The target is ribosome-binding factor A from Bacteroidota.

Target sequence: MDSVRQQKVSALIKRELATIFLDVAKSKLGGAFITVTQVRVTSDMSLARVYLSLFVKGEKEELLNQVKEIKGYIRGVLGKRLAKDLRKIPDLQFYIDDSLDYAAEIDRLLK

Starting nanobody, numbered sequentially along the chain: QVQLVESGGGLVQPGRSLRLSCAASGYSISFLLMAWYRQAPGKQRELVASIFPDGSAAYADSVKGRFTISRDNGKNTVYLQMNSLKPEDTAVYYCNVLFFDYWGQGTQVTVSS

All structures and binding effects described here are predicted by computation, not measured in a laboratory.

The first mutant combines Y27R in CDR1 with L98H in CDR3. Y27 rests against the target's L22, and L98 against its I106, both on helices. Computed binding falls sharply. No reliable pose emerges, and although both swaps put polar groups beside hydrophobic residues, neither can be blamed alone.

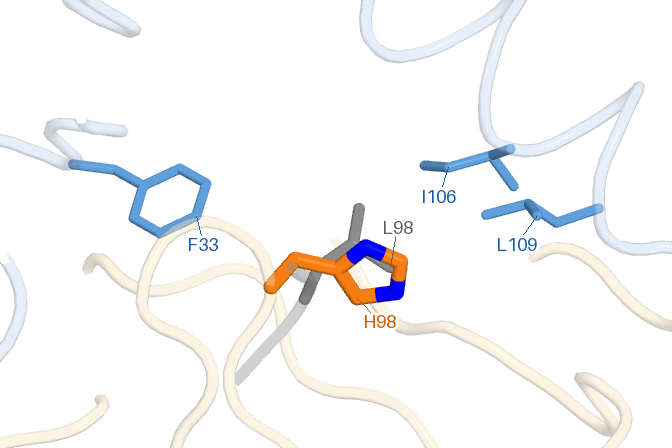
L98H overlaid on the earlier pose near target F33, I106 and L109, with the old side chain gray, the new one orange and the target's residues blue. The close-ups each come from a single predicted structure, whose polar contacts are dashed; the description keeps to bonds found in a majority of the models.

F99E replaces a CDR3 ring that lies against target T35, L100, Y102 and E105. This mutant is expected to be a much weaker binder. It has no dependable pose, plausibly because glutamate gives up the ring's packing and brings a negative charge close to the target's E105.

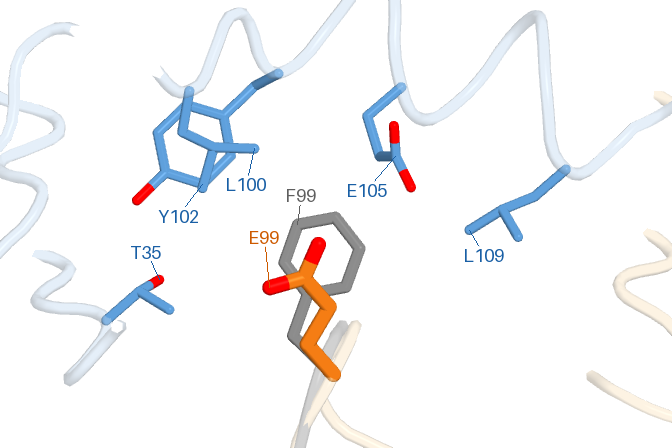
F99E overlaid on the earlier pose, with target T35, L100, Y102, E105 and L109.

Next come F31I and L98G. In CDR1, F31 touches target K26 and G31, while L98 meets target I106. The pair is predicted to weaken binding greatly. The complex cannot be modelled with confidence; both swaps remove hydrophobic bulk, and glycine may also loosen CDR3.

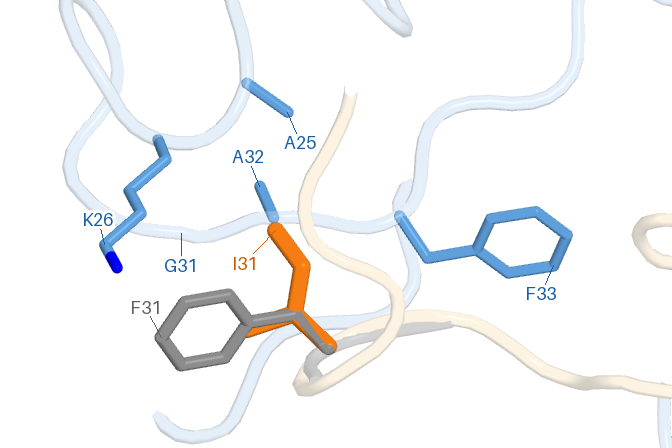
F31I overlaid on the earlier pose, with target A25, K26, G31, A32 and F33.

P53L alters the CDR2 proline that sits against F55 on a target strand. Predicted binding drops steeply. Again there is no trustworthy pose. Leucine is also hydrophobic, so the likely loss is proline's compact shape or its restraint on the loop.

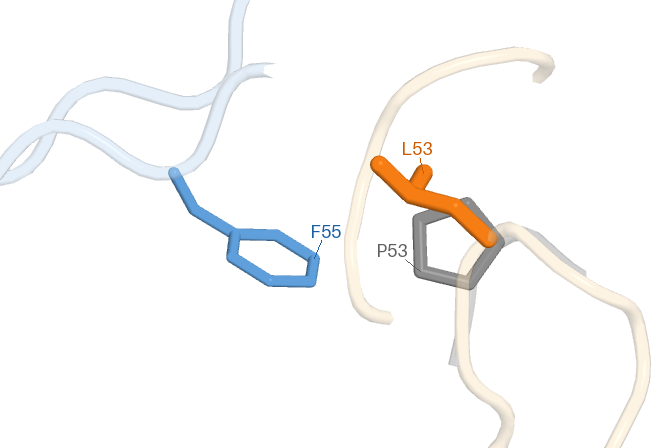
P53L beside target F55.

Y27F and S28E change neighbors in CDR1, where Y27 contacts target L22 and S28 only grazes target K26. Together they are predicted to strengthen binding, and this mutant replaces the starting design as the incumbent. F27 keeps the L22 contact, while E28 lies along K26 and forms a salt bridge with it. That charge pair is an appealing explanation, though removing the tyrosine hydroxyl may also help.

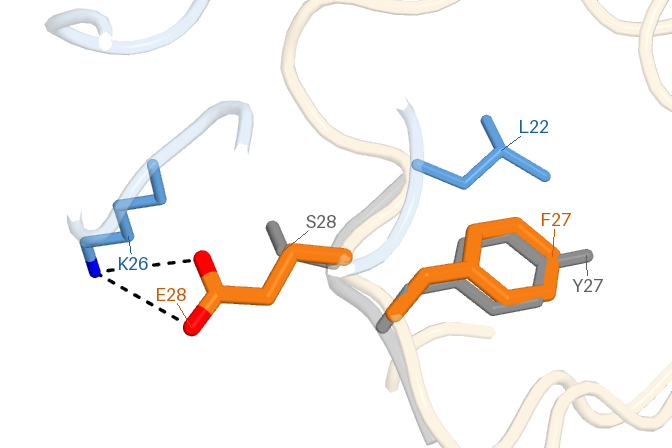
Y27F and S28E with target L22 and K26.

L33I reshapes a CDR1 side chain that touches target F33 and Y102. Computed binding goes up, so the swap is carried forward. I33 keeps both partners and adds target F55, and the binder's framework V2 picks up target T19. Isoleucine is the same size as leucine but branches nearer the backbone, which probably suits this aromatic cluster better.

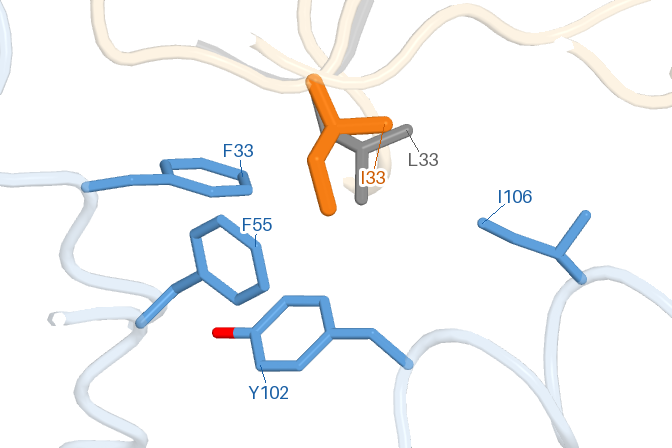
L33I among target F33, F55, Y102 and I106.

The next mutant pairs G26S, at a CDR1 position that scarcely reaches target D23, with L98V, at the contact with target I106. It is expected to be a stronger binder and becomes the incumbent. S26 remains peripheral, but V98 touches target F33 as well as I106. Elsewhere, binder F31 gains target A32 and I33 gains I106, while binder S50, V97 and F99 lose I106, L22 and T35, respectively. The shorter valine may let the surfaces settle together differently, though its effect is not separated from the serine's.

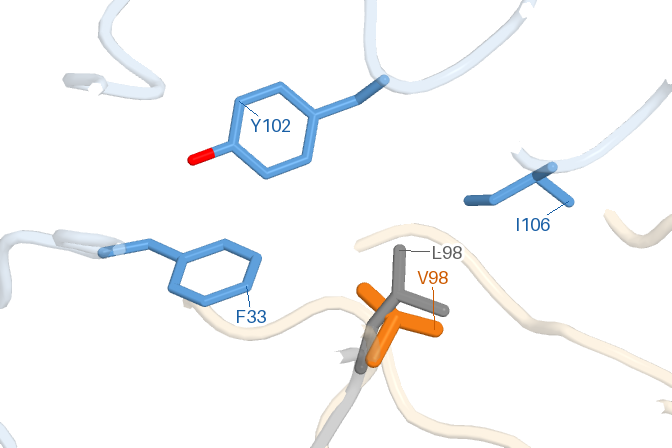
L98V with target F33, Y102 and I106.

S26Y puts a large ring in place of the serine at the fringe of target D23. Computed binding is essentially unchanged, and the incumbent keeps S26. The tyrosine makes no more than glancing contact, although binder V97 regains target L22. Extra bulk seems to offer little where it finds no surface to cover.

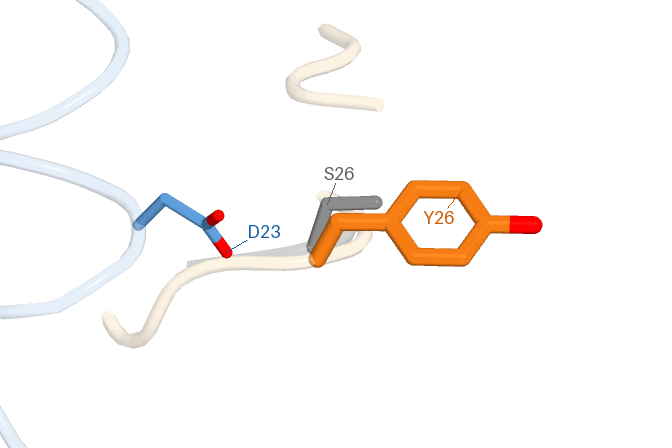
S26Y near target D23.

F52I and F100W exchange two phenylalanines. In CDR2, F52 spans target F55, A103 and I106; in CDR3, F100 covers target A18, T19 and L22. The combination is predicted to impair binding severely. W100 keeps its partners and adds a hydrogen bond to T19, but I52 has no stable contact, and V98 loses target F33. The vacancy at binder position 52 is a likely cause, though tryptophan may contribute.

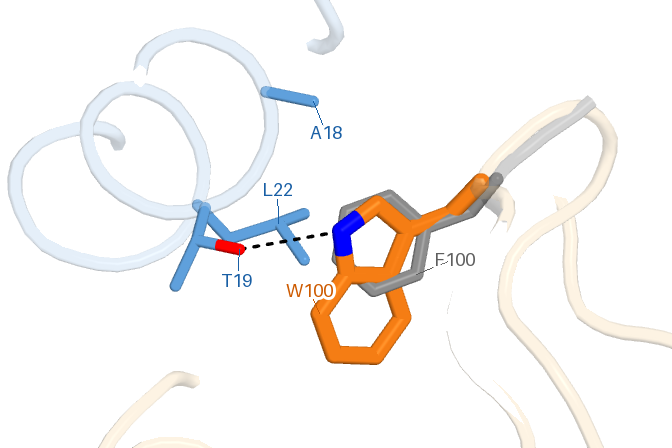
F100W against target A18, T19 and L22.

L32D in CDR1 comes with V97I in CDR3. Both original residues touch target F33, and L32 also meets target L22. A much weaker binder is predicted. No convincing pose is found. Burying aspartate between hydrophobic residues would be costly, but crowding by the larger isoleucine cannot be excluded.

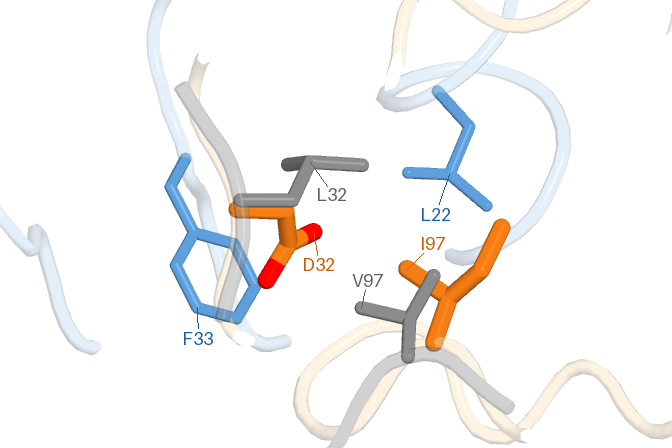
L32D and V97I overlaid on the earlier pose, with target L22 and F33.

F99Y adds a hydroxyl to the ring that now contacts target L100, Y102 and E105. Computed binding goes down a long way. The pose shifts, Y99 retains only L100, and binder V98 comes away from target F33. Taken with F99E, this suggests a closely fitted site that favors an entirely nonpolar ring.

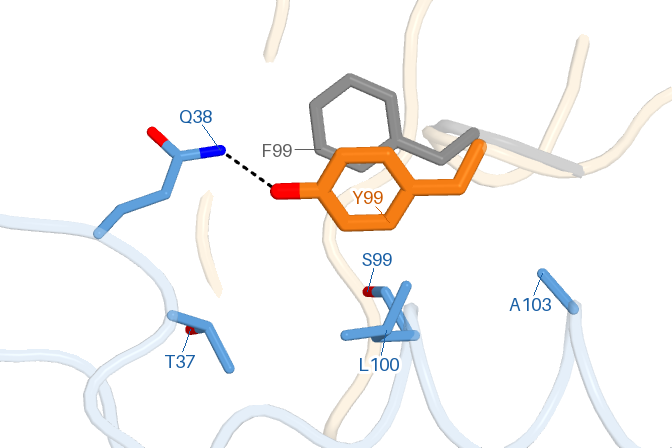
F99Y with the old binder overlaid on the new pose, near target T37, Q38, S99, L100 and A103.

I33L restores the original leucine alongside V98M. In the incumbent, I33 touches target F33, F55, Y102 and I106, and V98 shares F33 and I106. These swaps are predicted to weaken binding. L33 loses F55 and M98 loses F33, although binder V97 recovers target L22. Both positions give up branching next to the backbone, which may be what helps them fit.

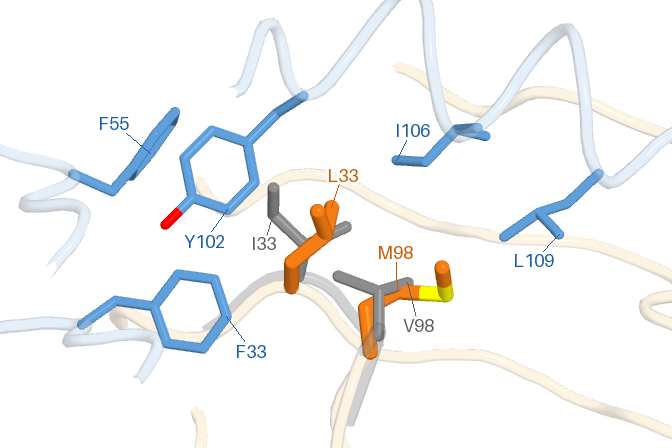
I33L and V98M with target F33, F55, Y102, I106 and L109.

Another mutant joins L32R, between target L22 and F33, with F100Y, over target A18, T19 and L22. It is expected to bind far more weakly. Both new residues keep those neighbors and add hydrogen bonds, R32 to the backbone of target G31 and Y100 to T19. However, binder F31 loses target A25 and A32, and V98 loses target F33. The new bonds apparently cannot repay the disturbed packing and the cost of bringing polar groups into a hydrophobic patch.

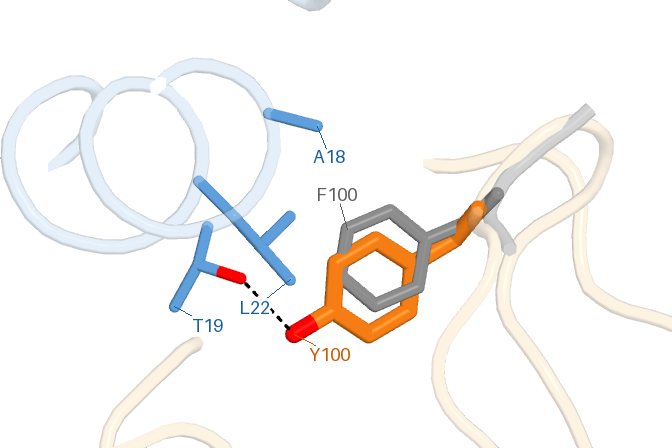
F100Y against target A18, T19 and L22.

F31I is now tried alone, replacing a ring that lies on target A25, G31 and A32. Predicted binding goes down. I31 keeps G31 and A32 but trades A25 for target F33. A flat ring probably covers these small residues better. The decline is milder than with the earlier F31I and L98G pair, hinting that glycine added to that loss, although the incumbent has since changed.

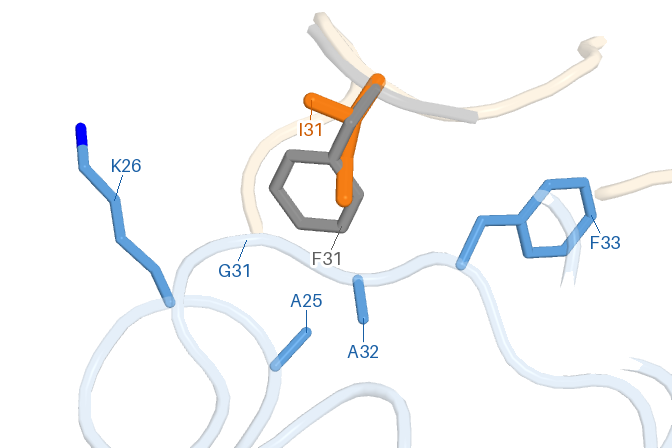
F31I with target A25, K26, G31, A32 and F33.

F27Q substitutes an amide for the ring on target L22. The swap is predicted to impair binding markedly. Q27 still touches L22 and binder F31 gains target K26, but I33 loses target I106 and V98 loses target F33. The ring may both cover the leucine and brace CDR1, a reading that also fits the mutant containing Y27R.

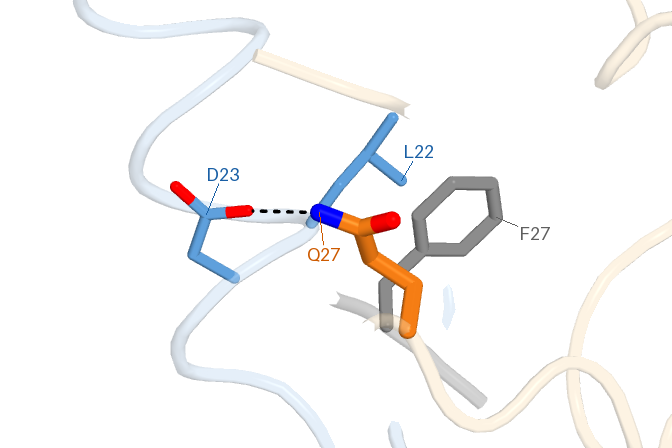
F27Q near target L22 and D23.

I33L returns with F52D. Both original residues contact target F55 and I106; I33 also meets target F33 and Y102, and F52 meets target A103. Computed binding is greatly reduced. L33 keeps all its partners this time, whereas D52 makes no lasting contact and V98 loses target F33. New contacts, including a salt bridge from binder D54 to target K57, do not compensate. As with F52I, losing the ring is the likeliest problem, though leucine may share the blame.

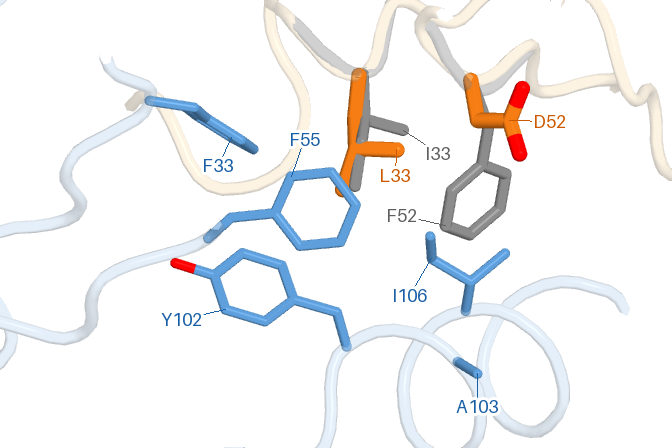
I33L and F52D with target F33, F55, Y102, A103 and I106.

The best design overall carries G26S, Y27F, S28E, L33I and L98V. It is expected to be a much stronger binder than the starting nanobody, and its interface is modelled with confidence.

Final sequence: QVQLVESGGGLVQPGRSLRLSCAASSFEISFLIMAWYRQAPGKQRELVASIFPDGSAAYADSVKGRFTISRDNGKNTVYLQMNSLKPEDTAVYYCNVVFFDYWGQGTQVTVSS

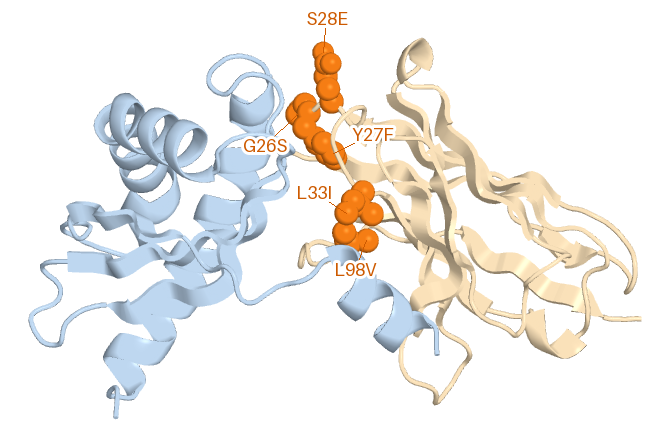
The whole final complex, with the target pale blue, the binder pale orange and side chains that differ from the start as orange spheres.

For this target, the predictions favor a closely fitted hydrophobic surface. Binder F27, L32 and F100 gather around the target's L22, while F31 covers its A25, G31 and A32. The short, branched I33 and V98 suit target F33 and I106, with V97 also on F33. Binder F52 and P53 meet target F55, F99 lies against target L100, Y102 and E105, and framework L47 covers target L109 and L110. Charge appears useful where it has a partner, as binder E28 has in target K26, and binder position 26 accepts a small or large residue.

The predictions argue against polar replacements at binder positions 27 and 99, even one added hydroxyl at 99, and against trading F31 or P53 for aliphatic chains. With less certainty, because the swaps came in pairs, they also disfavor charge at 32, loss of the ring at 52, and larger, more polar rings at 100. An extra hydrogen bond is no guarantee of better predicted binding when the surrounding packing suffers.